Mutating a nanobody against a bacterial nucleotidyl transferase domain protein

The starting design is a 115-residue nanobody: QVQLVESGGGLVQAGGSLRLSCAASGFTISNALVAWYRQAPGKEREWVAAIIVRTGLTKYADSVKGRFTISRDNAKNTVYLQMNSLKPEDTAVYYCYVSNFGQYWGQGTQVTVSA

It sits against a bacterial polymerase nucleotidyl transferase domain-containing protein: MDDHTRLLLSAFKSNLSRDTRDRIRSLRVFGSYARGEAEPDSDLDILALVDRWTPELQQAIADAAYRAMWDDDFKVILSPKVFTEEEFLTRLQQGYSFYRSVAKEAIAL

A model of the two together, with the target as the first chain:
């Protein structure tokens, strides 16, 4: 992962309030960036696993990503995907290919 | 079903104006980040302008500052890009990007600026 990407992810994390961070159990990168296959127009996919989903939590995570993109002149699109741990594990156990791929490739932030 | 529909593109002489629209259906844009990107043939996608719809805060790429204005109409669930003083180098397909609970792209609208 290059230095620009590391700085962008650091900015995203720093934009999360303490209350928001306390409600997130894990943050991971997945997709083309995690596989080392990112192209110039690839989204930086972020998995956020939370205990309980609320619209307010979803919006707070989205706002943190918007701010990081805004400050970076939108050079890279941050794409947070928010799931509860229970939901993620249930879909993974059911064998859905998306969840299997993400669980295999994801890299901790 | 979420949809974004861009419109307002076309052929225009240099120095002219166009107004692009990005109309959303299936969700409310009032809490979204909306941005316009453009891509000319053989070039990488380029960010043009952005608005945080909730606050009205806007930002522009240097290449379009003073010529382009991004705005919102929450009643119509639509964001606009007013493009004035158009130059041939503004020729591109323009894409609306919306980030809300998900990320969505429109299909694009062609803008062609002739000398």
């Amino acid at each position: 992962m290059d230095d620009h990407t590391r700085l962008l992810l650091s900015a995203f994390k720093s934009n999360l309030s303490r209350d928001t961070r306390d409600r997130i159990r894990s943050l991971r990168v997945f997709g083309s960036y995690a596989r080392g296959e990112a192209e110039p127009d690839s989204d930086l996919d972020i998995l956020a696993l939370v205990d309980r989903w609320t619209p307010e939590l979803q919006q707070a995570i989205a706002d943190a990503a918007y701010r990081a993109m805004w400050d970076d002149d939108f050079k890279v699109i941050l794409s947070p995907k928010v799931f509860t741990e229970e939901e993620f594990l249930t879909r993974l156990q059911q064998g859905y290919s998306f969840y299997r791929s993400v669980a295999k490739e994801a890299i901790a932030l | 079903q979420v949809q974004l529909v861009e419109s307002g593109g076309g052929l225009v002489q240099a120095g002219g104006s166009l107004r692009l629209s990005c109309a959303a259906s299936g969700f409310t844009i009032s809490n979204a980040l909306v941005a316009w990107y453009r891509q000319a043939p053989g070039k990488e996608r380029e960010w043009v302008a952005a608005i945080i719809v909730r606050t009205g805060l806007t930002k522009y790429a240097d290449s379009v500052k003073g010529r382009f204005t991004i705005s919102r109409d929450n009643a119509k669930n639509t964001v606009y890009l007013q493009m004035n003083s158009l130059k041939p180098e503004d020729t591109a397909v323009y894409y609306c990007y919306v980030s809300n609970f998900g990320q969505y792209w429109g299909q694009g609208t062609q803008v062609t600026v002739s000398a």

Every structure and binding effect here is predicted by computation, not measured in a laboratory. Numbering is sequential along each chain, with no antibody scheme, and residues belong to the binder unless marked as the target's.

L33 in CDR1 and A50, I52, L57 and K59 in CDR2 surround target W70. K59 also hydrogen-bonds to that tryptophan's backbone and forms a salt bridge with target D73. L33, W47 and A50 meet target F74, while Y37, Y97 and W105 cover target I77. Each variant is compared with the parent sequence, the best design so far.

Variant 1. Is predicted binding worse or better with L57→W and K59→F? Result: Far worse. Both original residues rest against target W70, and phenylalanine cannot supply lysine's hydrogen bond or salt bridge. No reliable pose emerges, so the new contacts are unknown.

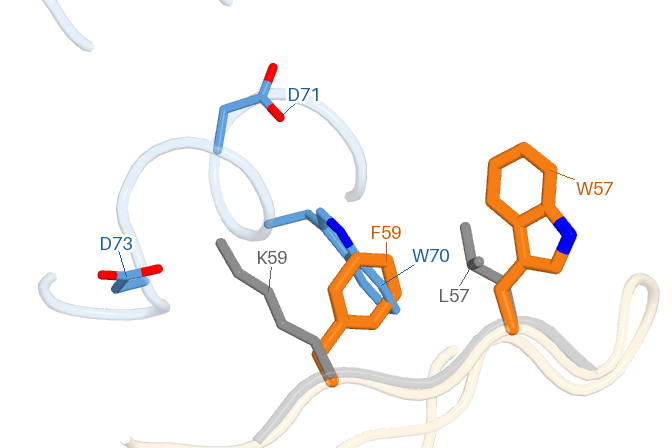
L57→W and K59→F are overlaid on the parent pose near target W70, D71 and D73, with old side chains gray, new ones orange and target residues blue. Throughout, dashed lines are the polar contacts of just the one model drawn; a bond that most other predictions lack is treated as absent in the text.

Variant 2. Are A32→D and L33→V likely to make the binder stickier? Result: No, likely less sticky. Position 32 has no steady contact either way. The shorter valine keeps target Y66 and F74 but misses target W70, which may contribute. R45 gains a hydrogen bond to the backbone of target D41.

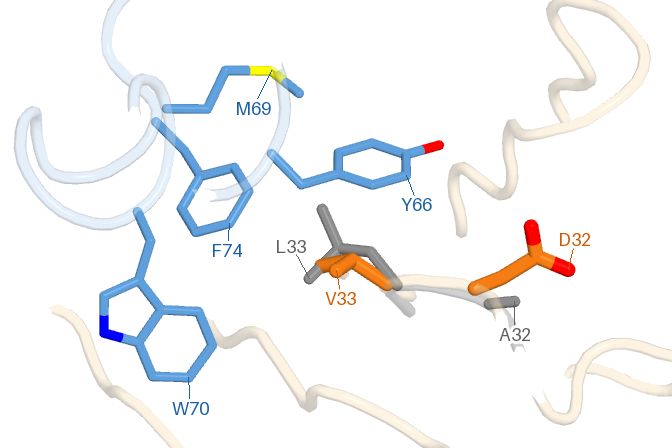
A32→D and L33→V are shown with target Y66, M69, W70 and F74.

Variant 3. Would K59→M with Q103→S be preferred over the parent sequence? Result: No, the parent is predicted to bind far better. The variant has no dependable pose. Methionine lacks the charge that pairs with target D73, and serine shortens a side chain that hydrogen-bonds to target S79.

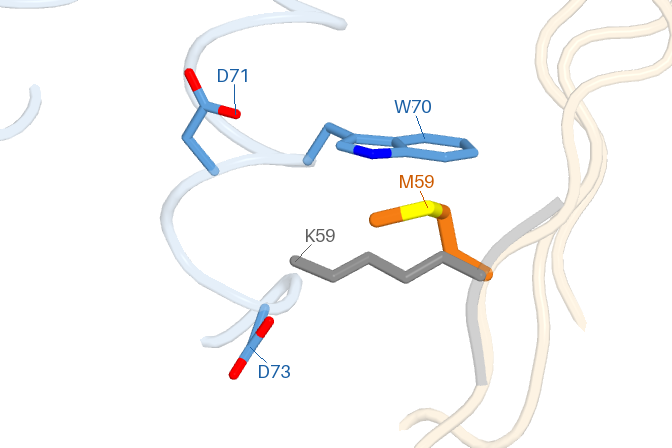
K59→M is overlaid on the parent pose near target W70, D71 and D73.

Variant 4. Do F101→G and Q103→D make a better or a worse binder? Result: Neither; predicted binding stays comparable. Glycine gives up most of the contact with target Q58, and L33 and A50 lose target W70. D103 keeps the hydrogen bond to target S79 and forms a salt bridge with target K81, but lies near the like charges of target D43 and D45. Gains and losses may cancel, and the parent stays.

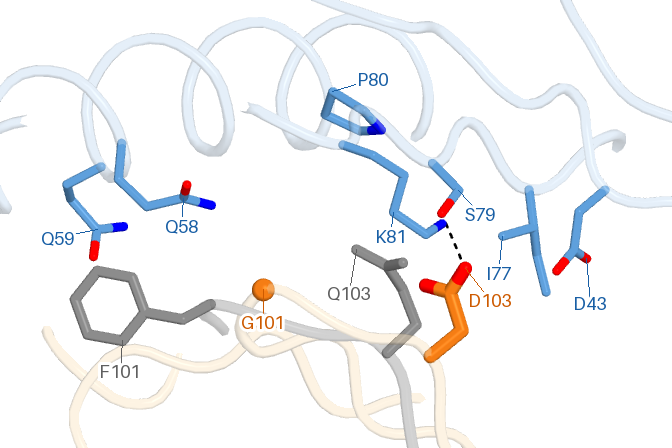
F101→G and Q103→D are shown with target D43, Q58, S79 and K81.

Variant 5. Would you expect I52→Y and K59→Y to loosen the binder's hold? Result: Yes, the predicted hold loosens greatly. No trustworthy pose is found. Two bulky rings may crowd target W70, and neither replaces lysine's positive charge.

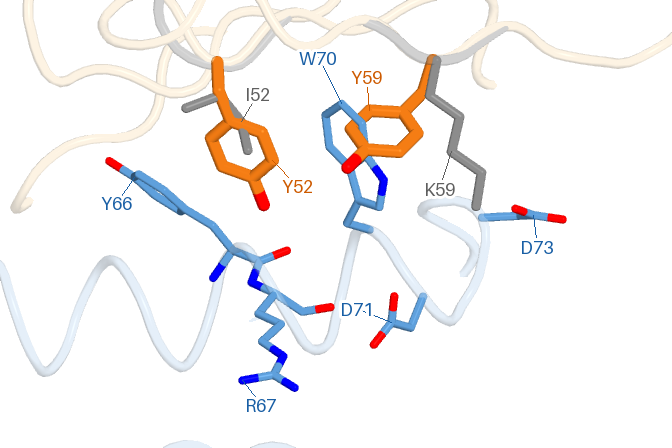
I52→Y and K59→Y are overlaid on the parent pose near target Y66, W70 and D73.

Variant 6. Is computed binding worse or better with K59→D and F101→H? Result: Far worse. The variant cannot be placed reliably. Histidine changes the ring beside target Q58, but the likelier problem is an acid where lysine pairs with the acidic target D73.

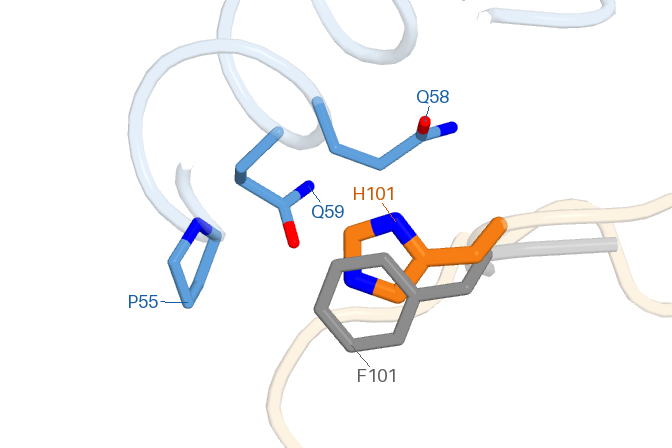
F101→H is overlaid on the parent pose near target P55, Q58 and Q59.

Variant 7. Are R54→K and K59→D likely to make the binder stickier? Result: No, likely far less sticky. Again the pose is uncertain. R54 only grazes target D63 and lysine preserves its charge, so suspicion falls on the charge reversal at 59.

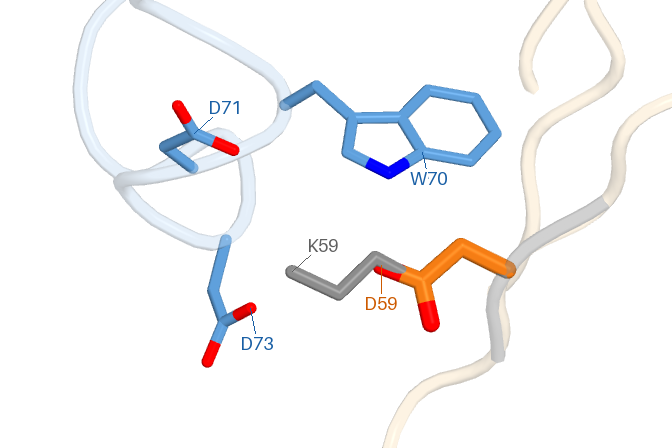
K59→D is overlaid on the parent pose near target W70, D71 and D73.

Variant 8. Would I52→L with G102→N be preferred over the parent sequence? Result: Yes, it is predicted to bind better. Leucine, branching farther from the backbone, keeps target W70 and also reaches target Y66. Position 102 makes no lasting contact before or after, and R45 gains a hydrogen bond to the backbone of target D41. The added packing plausibly helps, though neither mutation is tested alone. Both enter the parent sequence.

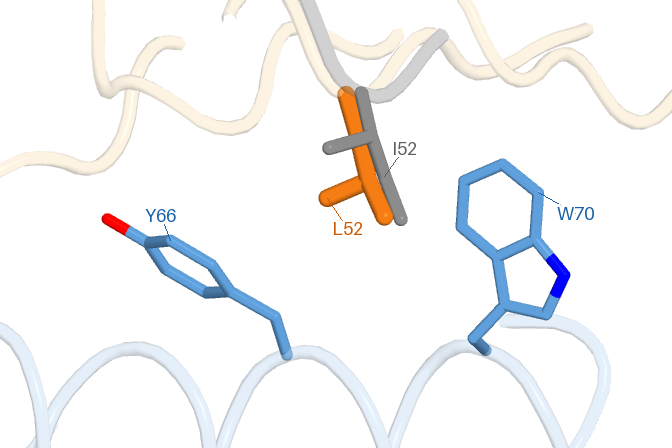
I52→L is shown with target Y66 and W70.

Variant 9. Do A32→Y and A50→S make a better or a worse binder? Result: A far worse binder, as modelled. Either residue at 32 merely brushes target Y66. A50 touches target W70 and F74, whereas serine keeps only the latter, suggesting that a hydroxyl suits this aromatic patch poorly. Q103 also loses the new parent's hydrogen bond to target K81.

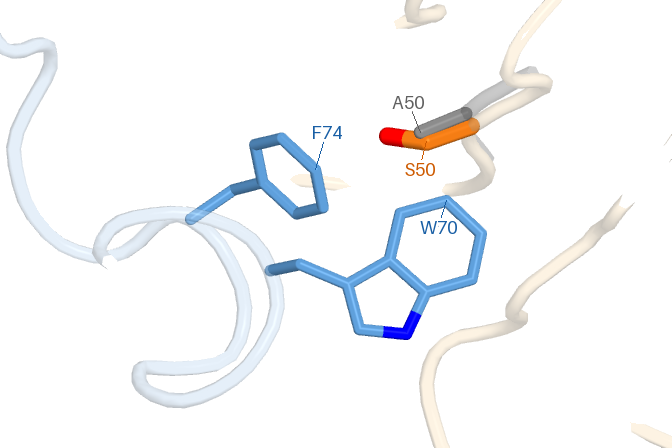
A50→S is shown with target W70 and F74.

Variant 10. Would you expect N31→R and L33→R to loosen the hold? Result: Yes, it is predicted to loosen. Position 31 still hydrogen-bonds to target Q59. R33 lies against target A62 and Y66 and pairs with target D63, leaving target W70 and F74. Despite some gains elsewhere, R54 loses its own salt bridge to target D63, so the variant may sacrifice aromatic packing just to swap salt bridges.

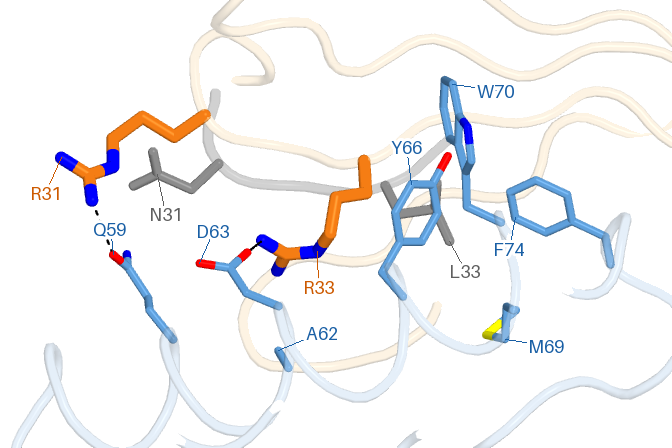
N31→R and L33→R are shown with target Q59, A62, D63, Y66, W70 and F74.

Variant 11. Is predicted binding worse or better with N31→D and L33→V? Result: Far worse. Position 31 loses its backbone hydrogen bond to target Q59, valine again misses target W70, and R54 parts from target D63. New hydrogen bonds from Y37 and Q103 to the target backbone apparently do not compensate.

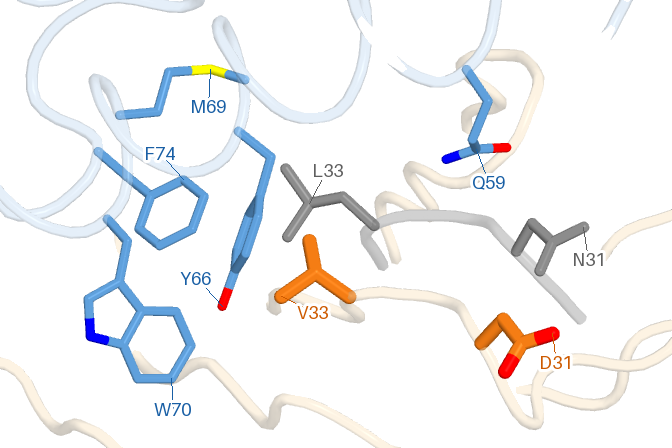
N31→D and L33→V are shown with target Q59, Y66, W70 and F74.

Variant 12. Are L57→F and K59→R likely to make the binder stickier? Result: No, likely much less sticky. Phenylalanine still touches target W70, and arginine reproduces all of lysine's interactions. Only A50's contact with target W70 disappears, so the contacts do not explain so large a drop.

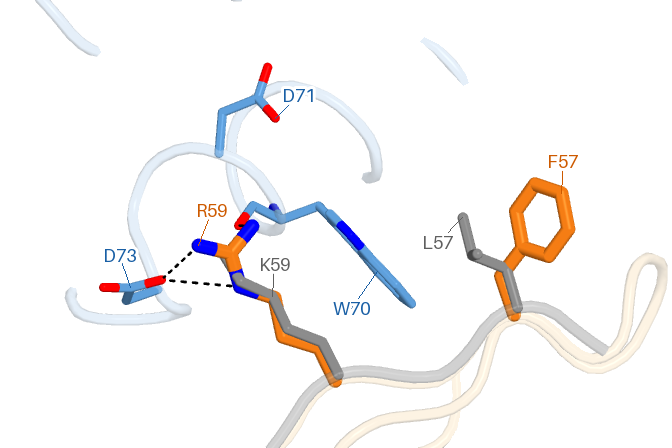
L57→F and K59→R are shown with target W70, D71 and D73.

Variant 13. Would N100→A with Q103→S be preferred over the parent sequence? Result: No; neither is predicted to bind better. Position 100 loses its backbone hydrogen bond to target Y66, while serine loses the bond to target K81 and only skims target S79. These contacts seem dispensable, but the parent stays.

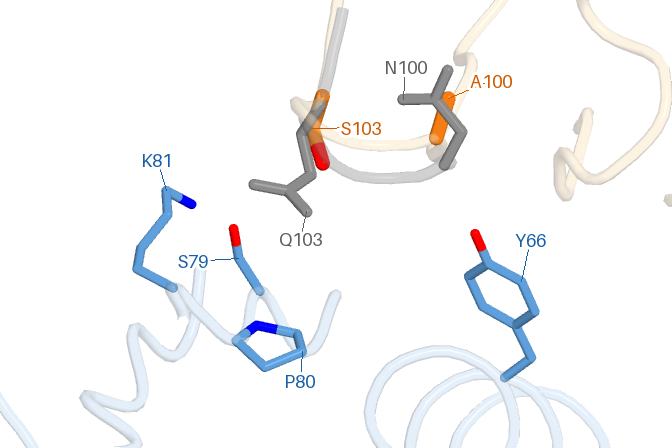
N100→A and Q103→S are shown with target Y66, S79 and K81.

Variant 14. Do N31→T and K59→F make a better or a worse binder? Result: A far worse one, by prediction. Without a credible pose, the fate of N31's backbone bond to target Q59 is unknown. Removing lysine's polar links to target W70 and D73 is again the likely cost.

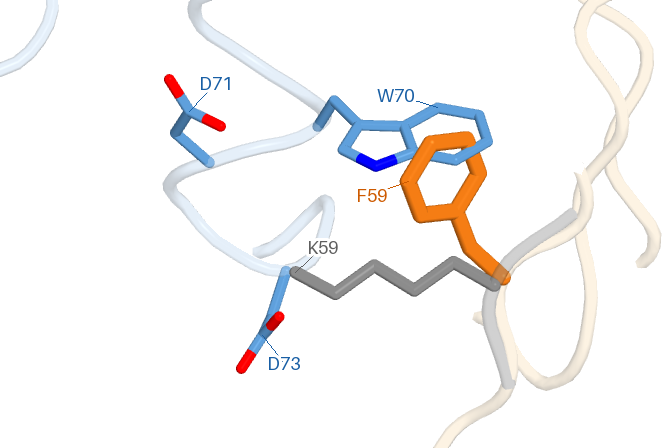
K59→F is overlaid on the parent pose near target W70, D71 and D73.

Variant 15. Would you expect L57→D and F101→P to loosen the hold? Result: No, the predicted hold tightens. Aspartate still rests on target W70, and proline on target Q58. S99 gains a hydrogen bond to target Y66, Q103 trades target K81 for the backbone of target L78, and N31 loses its bond to target Q59. Proline may stiffen CDR3 in a useful shape, though either mutation could be responsible. Both enter the parent sequence.

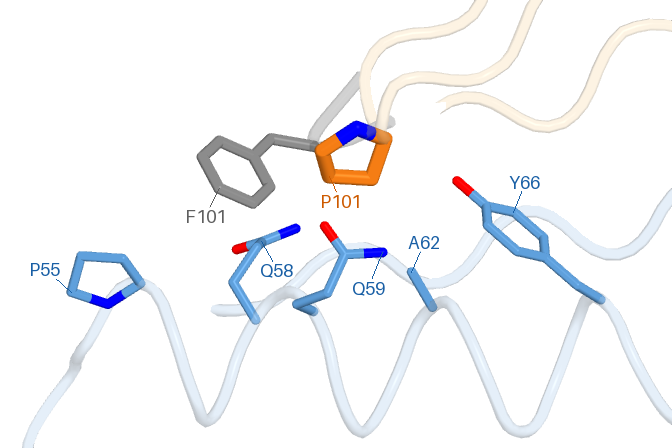
F101→P is shown with target P55, Q58, Q59 and Y66.

Variant 16. Is modelled binding worse or better with L52→K and Y97→D? Result: Far worse. Lysine keeps target W70 but loses target Y66, and position 97 leaves target I77 to hydrogen-bond with target Y66. The pose shifts, and L33 loses target F74. Charges probably fit these nonpolar contacts poorly.

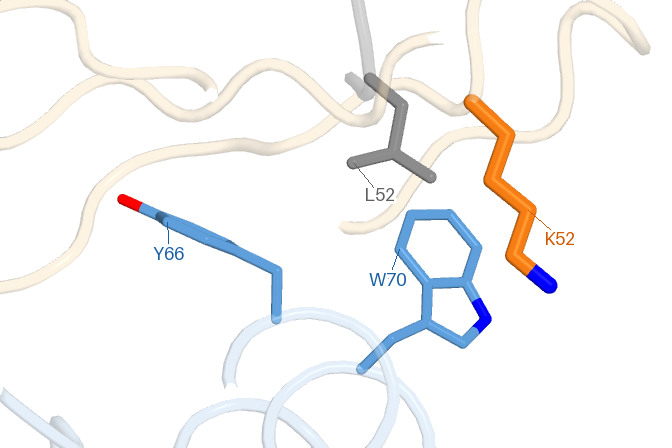
L52→K is shown with target Y66 and W70.

Variant 17. Are L33→V and L52→M likely to make the binder stickier? Result: No, likely far less sticky. Valine loses target W70 and methionine loses target Y66, so neither spans both rings as each leucine does. R54 also loses its salt bridge, and new contacts with target F74 seem insufficient to compensate.

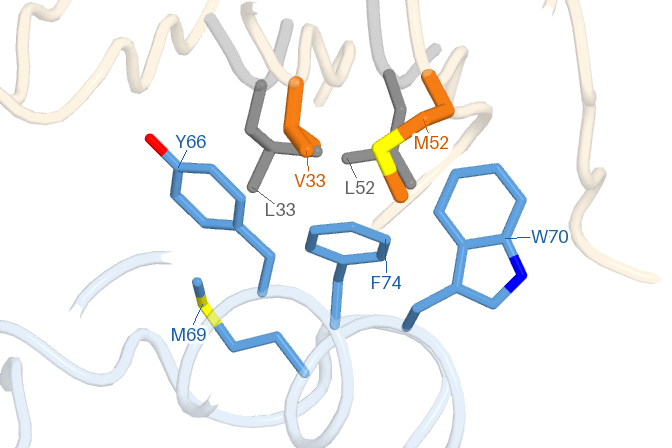
L33→V and L52→M are shown with target Y66, M69, W70 and F74.

Variant 18. Would L52→I with D57→I be preferred over the parent sequence? Result: No, the parent is expected to bind better. Both isoleucines touch target W70, but position 52 loses target Y66. This mirrors variant 8 and supports leucine there, though position 57 may contribute.

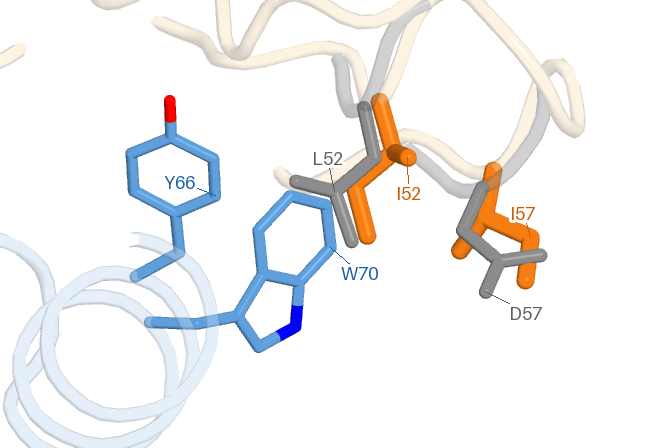
L52→I and D57→I are shown with target Y66 and W70.

The best design is variant 15, which carries I52→L, L57→D, F101→P and G102→N. It has a confidently modelled interface and is predicted to bind far better than the start.

Its sequence is: QVQLVESGGGLVQAGGSLRLSCAASGFTISNALVAWYRQAPGKEREWVAAILVRTGDTKYADSVKGRFTISRDNAKNTVYLQMNSLKPEDTAVYYCYVSNPNQYWGQGTQVTVSA

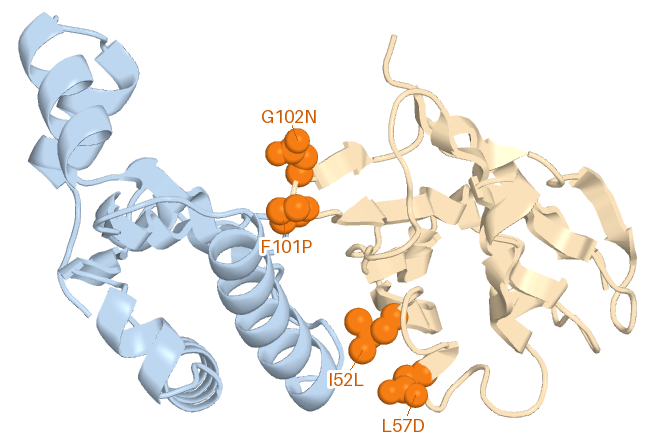
The final complex shows the target in pale blue and the binder in pale orange, with side chains that differ from the start as orange spheres.

What does this target want? Because mutations come in pairs, single-position preferences are inferences. The predictions favor closely fitted nonpolar side chains around target Y66, W70 and F74: leucine at 33 and 52, and alanine at 50. They favor lysine at 59, linking target D73 and the backbone of target W70; every variant replacing it fares far worse, even with arginine. The favored design also keeps Y37, Y97 and W105 against target I77 and R54 paired with target D63, and combines aspartate at 57 with proline at 101. Positions 100 to 103 appear tolerant of change. The predictions argue against shortening L33, making 50 polar, or putting charge at 33, 52 or 97.